The target is the ATP-dependent dethiobiotin synthetase BioD from Alphaproteobacteria.

Target sequence: MTGLFITATGTGIGKTLLTAALVHQLRHAGRRVQAIKPIISGYAPEDETSDTALLLKAMGRPSSAAADISPWRFAAPLSPDMAAALEGRSLPYQALLDFCRQTMAAPGFTLIEGVGGAFVPLDDRHLVADWIAGLGCPHLLVAGSYLGSLSHSLSCIEGLAHRGLAPSALIVSDNPDHPAAIPLNDSCHSLSRHVSCPIISLPRLDGPDPWAHAPDLLAVLDRLGILAA

Starting nanobody, numbered sequentially along the chain: QVQLQESGGGLVQPGGSLRLSCAASGFTFSDYWMSWVRQAPGEGREWVSSISPSGKKTYYADSVKGRFTIARDNVKNTLYLLMDSLKSDDTAVYYCARQDMEESILSWGQGTQVTVSS

This is the structural model for those sequences.
Amino acid sequence: MTGLFITATGTGIGKTLLTAALVHQLRHAGRRVQAIKPIISGYAPEDETSDTALLLKAMGRPSSAAADISPWRFAAPLSPDMAAALEGRSLPYQALLDFCRQTMAAPGFTLIEGVGGAFVPLDDRHLVADWIAGLGCPHLLVAGSYLGSLSHSLSCIEGLAHRGLAPSALIVSDNPDHPAAIPLNDSCHSLSRHVSCPIISLPRLDGPDPWAHAPDLLAVLDRLGILAA
Amino acid sequence: QVQLQESGGGLVQPGGSLRLSCAASGFTFSDYWMSWVRQAPGEGREWVSSISPSGKKTYYADSVKGRFTIARDNVKNTLYLLMDSLKSDDTAVYYCARQDMEESILSWGQGTQVTVSS
């Protein structure tokens, strides 16, 4: 299996930006890549700003391919387990694993974007962390840079490590619009004193396709052996 | 204390319209996502619609899309649901709900009854 899972310490802190940036950089290096976001909540087909829409754009694919990369789409903007319950649906965990494994068996490298944070429930028996463990691929953990983010990040890493799921790297995302934002460099320095995995910073990126202007993540991750196919 | 008070329910014929209101107090209304959730007799709760803190993003269940409109007034701390083209399947108790960003419902109102019958 040739894949990398992208998870985070929480919602809205940079998973999609990171995933889209990696898609962009791998494609421009001439490497075969696909990204999937199997589960999305708060989804509307007309929303060009959704995580699914942004990933399709980064891959150069039409919006009509949304179902191909996001088979489980929930309209309610809630955690997946709650959205499923309130929409009268279920999220079939084994089918989720099968979809991801089938995608990773295809030629090229597969990026798998999670939903919410690593400990978000998918159903009454499974968290996102269980999904990562079930796939057996390496994962990146995205963390924020805001007051309290150090505790959230370290707690998440401890919880993952207890399950044998230490991340291959910690990606610290800049959150300058957060009401309690702290400087990215300060967050990275503090975390580096308490984590053993590599730390990579992801600055705020602006413009119409911000993922196209990310720092060279590909060179760093290749050197760490994380993108090995 | 967080308080959510729904009003505007009632009896209406199929094809009719109603406007529900939810007066909010005890928290900073403009900081929270707000939702409408309904419960028909003998059924579980069903999500209807959500609106972001600024009001710029709105979400609708497929069963109500195109017929219902969610809105908020952050000056008056009031959430609205404009219901048009009502069907008998819309008969339910409608709850106003305060929601954490894309995660959880934190508090509920008492509900207001909407009955659609000929």

All structures and binding effects here are computed predictions, which only experiments could confirm.

Q: What does Q99N, in the nanobody's CDR3 loop, do to the starting design?

A: The modelled interaction gets much weaker. Q99 hydrogen-bonds to the backbone of target P77 and rests against target L78, whereas the mutant cannot be placed reliably. Asparagine keeps the amide but is one carbon shorter, so it may fail to reach that backbone. The starting sequence remains the working design.

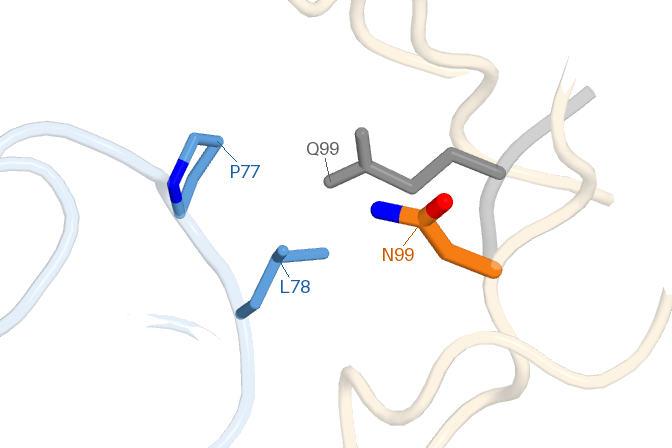
Q99N beside target P77 and L78, with the old side chain in gray, the new one in orange and target residues in blue. The close-ups each come from a single predicted structure, whose polar contacts are dashed; a bond that most other predictions lack is treated as absent in the text.

Q: How does an aromatic ring fare at the same position, with Q99F?

A: It underperforms in silico and is dropped. The nanobody adopts a different pose, in which F99 lies against the target's helical residues D81, M82 and A85. Phenylalanine's side chain cannot hydrogen-bond to target P77, and the new packing apparently does not compensate.

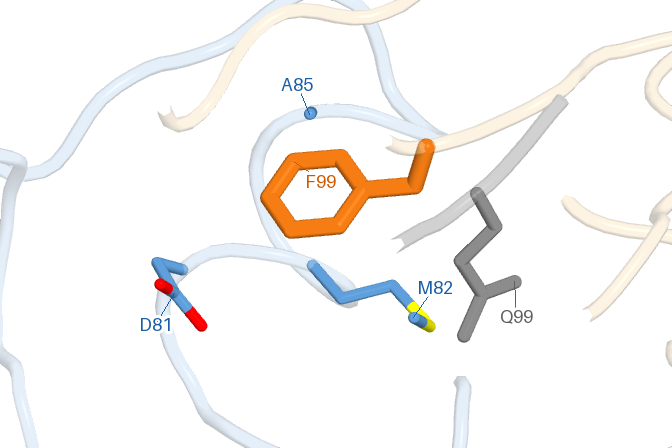
Q99F with target D81, M82 and A85, the old binder laid onto the new pose.

Q: And if the ring carries a hydroxyl, as in Q99Y?

A: This also scores below the working design. The pose again changes, and Y99 meets the same helical patch, adding a hydrogen bond to target D81. Glutamine stays, its length and amide seemingly better matched to the target's P77 backbone.

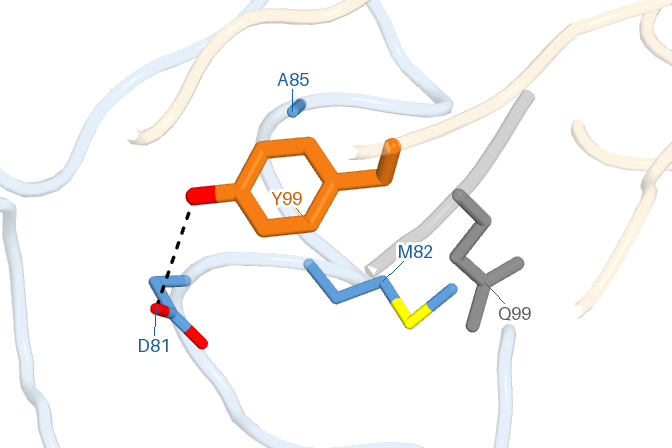
Q99Y with target D81, M82 and A85, the old binder overlaid on the new pose.

Q: What follows from E103N, further along CDR3?

A: The predicted effect is positive, and E103N joins the working design. Glutamate's hydrogen bond to target T11 goes, but N103 keeps the backbone-to-backbone bond with target S79 and settles against L78. Elsewhere, binder V37 now touches target L86, and binder S104 hydrogen-bonds to target S79. Removing the negative charge here may help the loop seat itself.

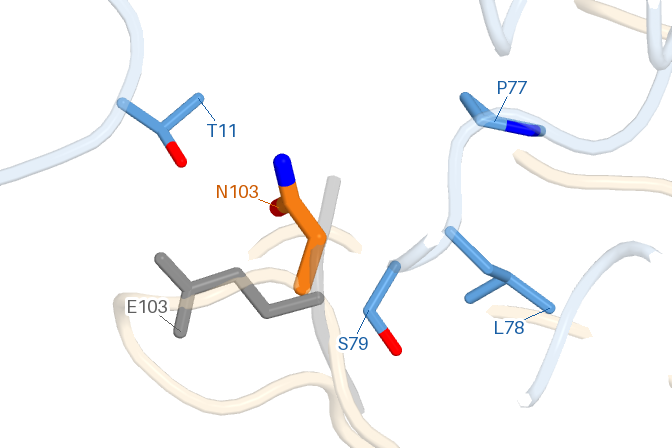
E103N among target T11, P77, L78 and S79.

Q: Next door in CDR3, what is the effect of S104R?

A: The variant scores far below the working design and is set aside. Serine hydrogen-bonds to target S79, while the long, positively charged arginine yields no dependable model of the complex in this sequence. There are therefore no new contacts to explain the drop.

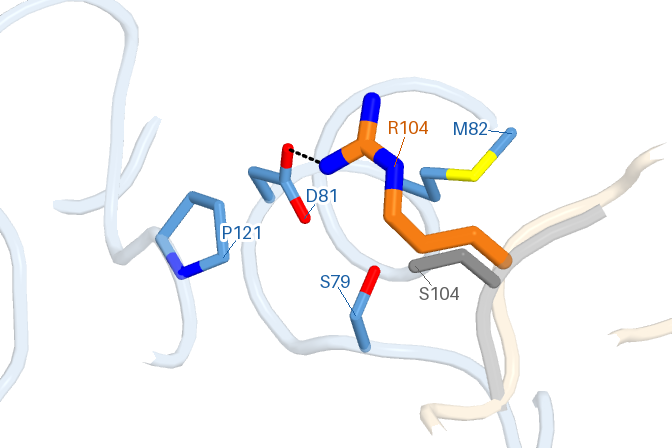
S104R with target S79, D81, M82 and P121.

Q: What happens when N103Q lengthens the amide side chain?

A: The predicted effect is neutral, so N103 stays. Q103 retains the backbone bond to target S79 and the contact with L78, and also reaches P77. Binder S104, however, loses its hydrogen bond to target S79, and the gain and loss may cancel.

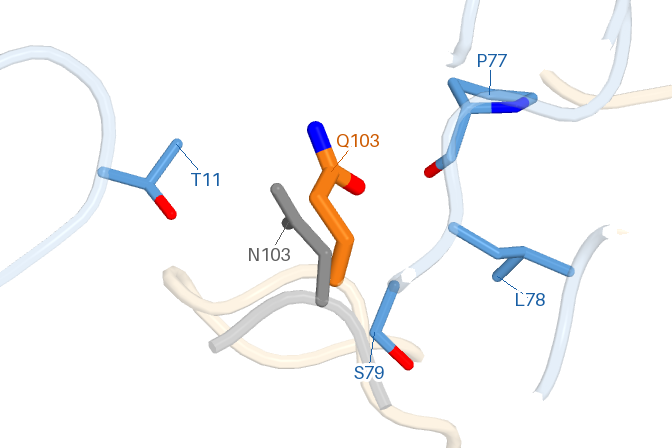
N103Q near target T11, P77, L78 and S79.

Q: How does the design respond to M101E, which puts a charge in place of a hydrophobic CDR3 residue?

A: The modelled interaction gets stronger, and the mutation is kept. Both methionine and glutamate only graze target T11, so direct contacts do not explain the gain. An effect on loop shape or electrostatics is possible.

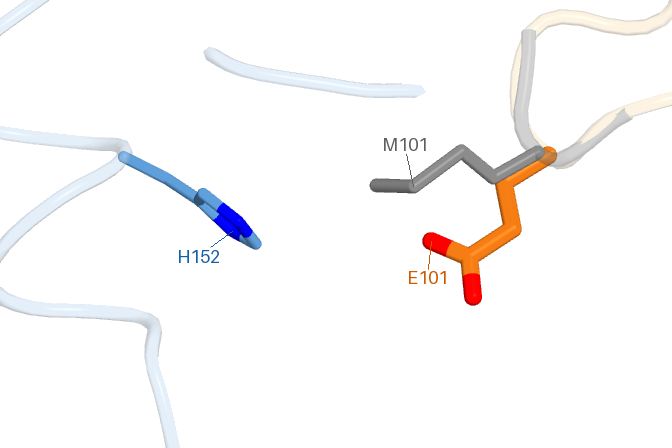
M101E shown with target H152.

Q: What comes of removing a side chain with S104G?

A: The predicted effect is strongly negative, and serine stays. Glycine has no hydroxyl to offer target S79, and no trustworthy bound arrangement emerges. Losing that hydrogen bond, making the loop more flexible, or both could be responsible.

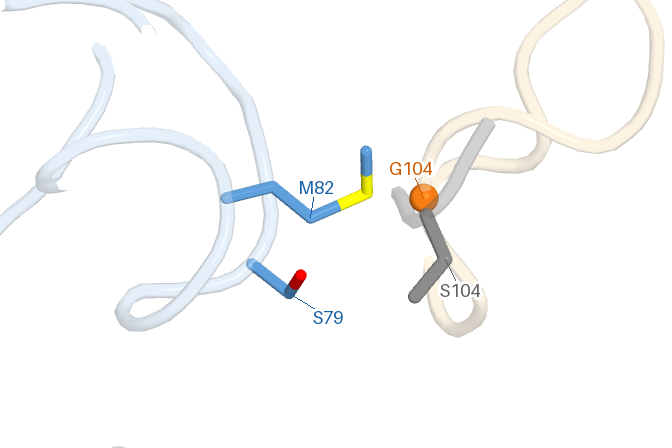
S104G with target S79 and M82, the variant laid onto the earlier design's pose.

Q: How does a positive charge in CDR3 compare, with N103K?

A: It scores about level with the working design and is not adopted. Like asparagine, lysine touches target L78 and pairs with the S79 backbone. It adds contact with target P77, while binder E102 gains a hydrogen bond to the backbone of target T11. The shared backbone pairing may matter more than these extras.

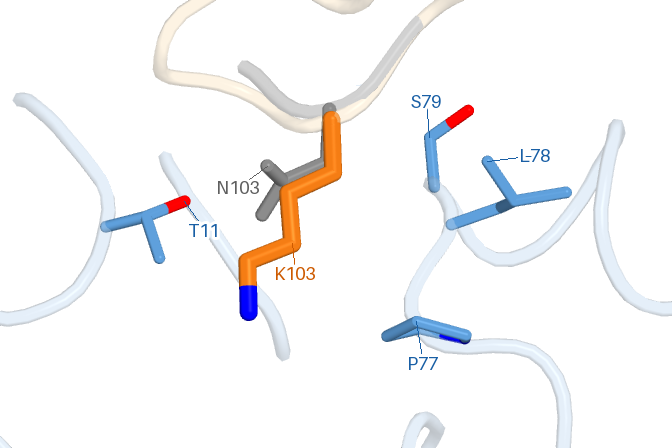
N103K alongside target T11, P77, L78 and S79.

Q: Over in CDR2, what does Y59L do?

A: It weakens the modelled interaction, so tyrosine is retained. Leucine touches the same target residues, G42 and P77. Binder K57 gains a salt bridge to target D47, but binder S104 loses its bond to target S79. That loss may contribute, or a flat ring may simply cover the glycine and proline surface better.

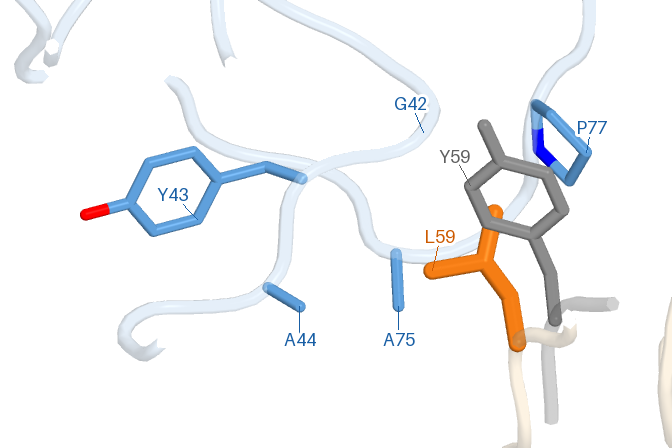
Y59L with target G42, Y43, A44, A75 and P77.

Q: Back in CDR3, where does N103F rank?

A: It underperforms badly in silico and is discarded. Asparagine sits against target L78 and pairs with the S79 backbone, but the mutant has no convincing placement. Since flexible glutamine and lysine are tolerated, the rigid, nonpolar ring is a likelier problem than length.

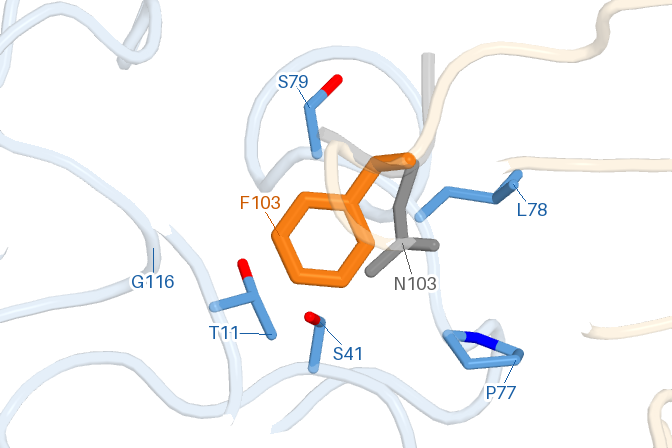
N103F amid target T11, S41, P77, L78, S79 and G116.

Q: What about phenylalanine one position earlier, with E102F?

A: The predicted effect is negative, and glutamate remains. In the working design E102 lies against target V120, whereas F102 merely brushes target S79. The ring seems to give up a contact without finding a hydrophobic partner.

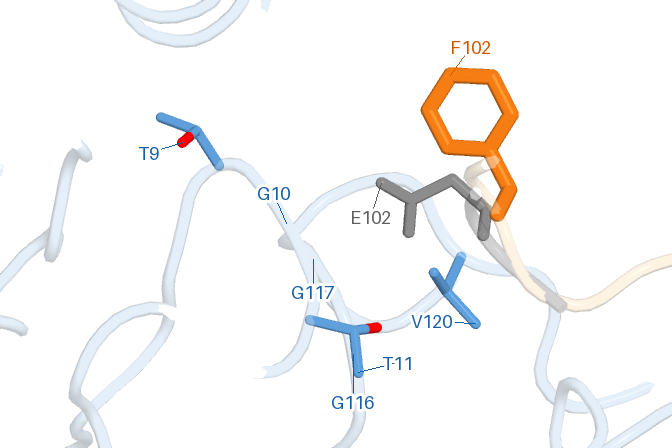
E102F with target T9, G10, T11, G116, G117 and V120.

Q: What does S104R do in the present working design, which carries E103N and M101E?

A: In this round it outperforms the working design in silico and is carried forward. Like serine, R104 hydrogen-bonds to target S79, and it adds a salt bridge to D81 and packing against M82. Arginine suits this target helix, offering a charged tip to the acid and a hydrocarbon stem to the methionine. Only M101E separates this variant from the earlier S104R one, so the predicted benefit depends on that mutation, perhaps through loop shape or charge balance.

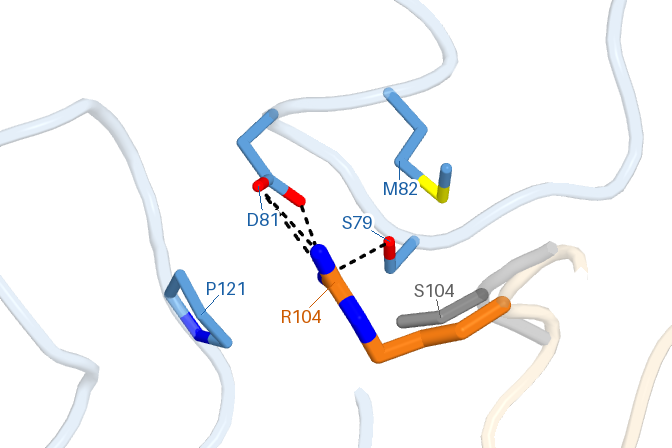
S104R beside target S79, D81, M82 and P121.

Q: How does an acid fare in CDR2, with Y59D?

A: The modelled interaction becomes far weaker, and the mutation is rejected. Tyrosine covers target G42 and P77, while the aspartate variant cannot be positioned with any certainty. A short, charged group is probably costly to bury against this largely nonpolar patch.

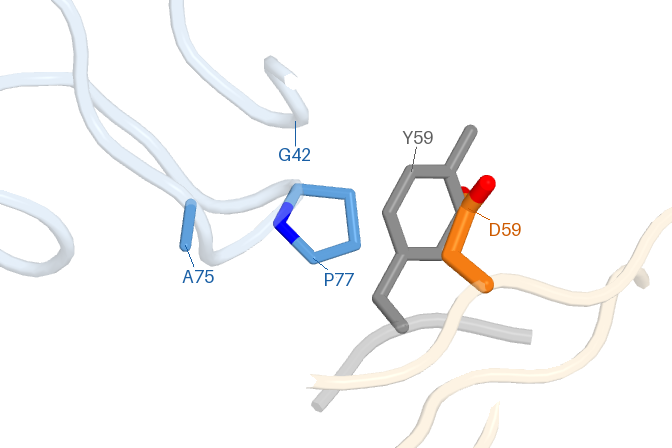
Y59D near target G42, A75 and P77.

Q: In CDR1, what is the result of W33M?

A: It scores above the working design and is kept. Methionine leans on target P77 just as tryptophan does, and binder K57 gains a salt bridge to target D47. The slimmer, flexible side chain may preserve hydrophobic contact while letting neighbouring CDR2 adjust.

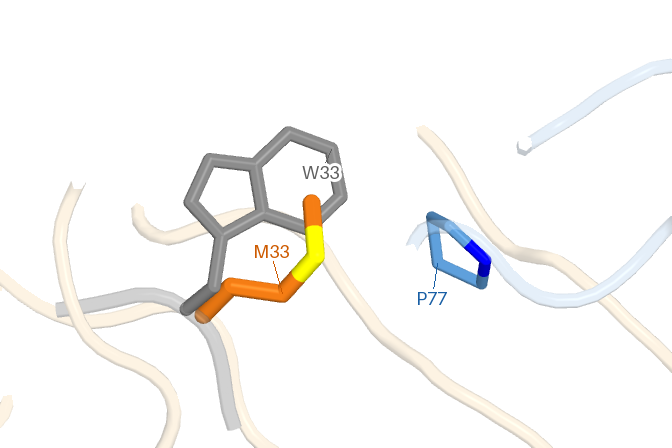
W33M next to target P77.

Q: What changes with K57N in CDR2?

A: The variant underperforms in silico, so lysine stays. The salt bridge to target D47 disappears, and the shorter, neutral asparagine finds no lasting contact. This suggests that the charge pair contributes to predicted binding.

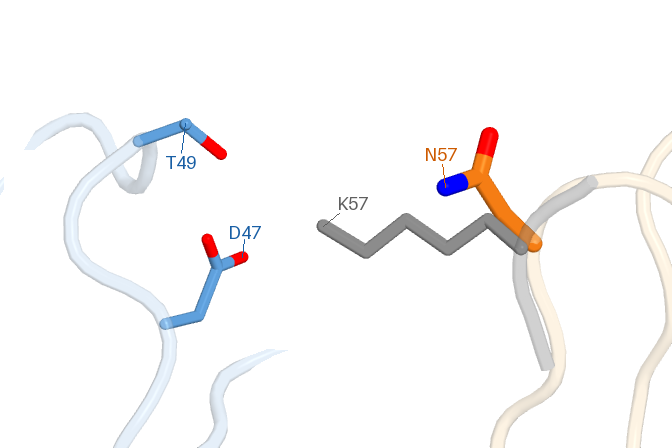
K57N with target D47 and T49.

Q: How does Y59I, a branched hydrophobic substitution in CDR2, compare?

A: Its predicted effect is negative, and it is not kept. Isoleucine maintains tyrosine's contacts with target G42 and P77 and even adds A75. Taken with leucine and aspartate, this suggests that the shape of tyrosine matters more than how many residues are touched.

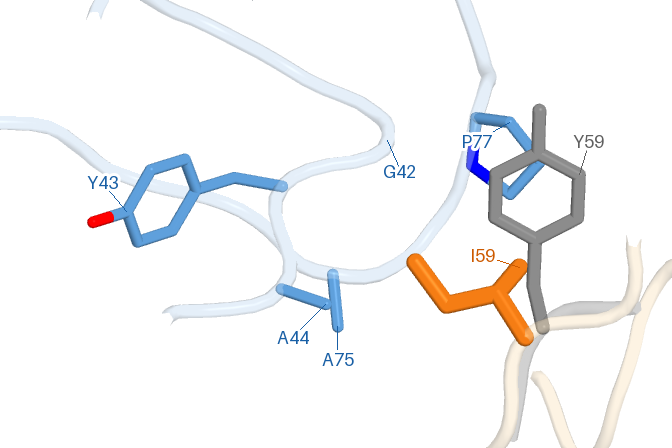
Y59I among target G42, Y43, A44, A75 and P77.

The best design overall combines W33M, M101E, E103N and S104R. It scores far above the start, and its interface is predicted with confidence.

Its sequence: QVQLQESGGGLVQPGGSLRLSCAASGFTFSDYMMSWVRQAPGEGREWVSSISPSGKKTYYADSVKGRFTIARDNVKNTLYLLMDSLKSDDTAVYYCARQDEENRILSWGQGTQVTVSS

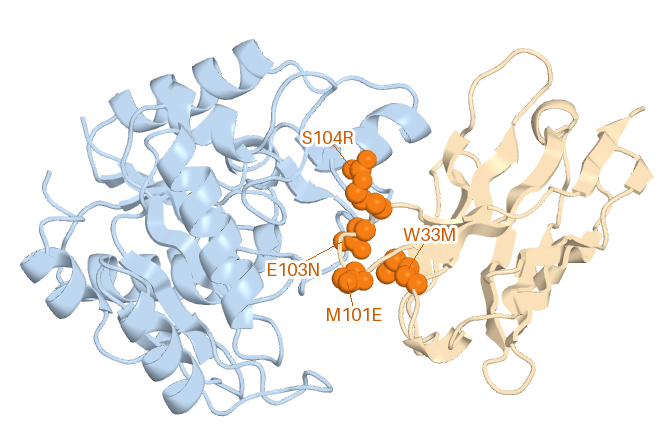
The whole final complex, with the target in pale blue, the binder in pale orange and side chains that differ from the start as orange spheres.

The predictions favor a binder that grips the target loop from A75 to S79 and the helix after it. Binder M33, W47, S50 and Y59 gather around target P77, with methionine preferred over tryptophan at 33 and tyrosine over every replacement tried at 59. Binder W47 also pairs with the backbone of target L86, and binder I105 rests on target L78 and M82, though neither position is varied here.

In CDR3, the models favor glutamine at 99 to reach the target's P77 backbone, and a polar, non-acidic residue at 103 whose backbone pairs with target S79. Glutamate is preferred to the alternatives tried at 101 and 102. Arginine at 104 engages target D81 and M82, provided binder E101 accompanies it. Positive charges also meet the target's acidic loop, where binder K57 pairs with target D47 and binder K65 with target E46.

The predictions argue against a shorter or aromatic side chain at binder position 99, phenylalanine at 102 or 103, glycine at 104, loss of the charge at 57, and aliphatic residues or especially aspartate at 59.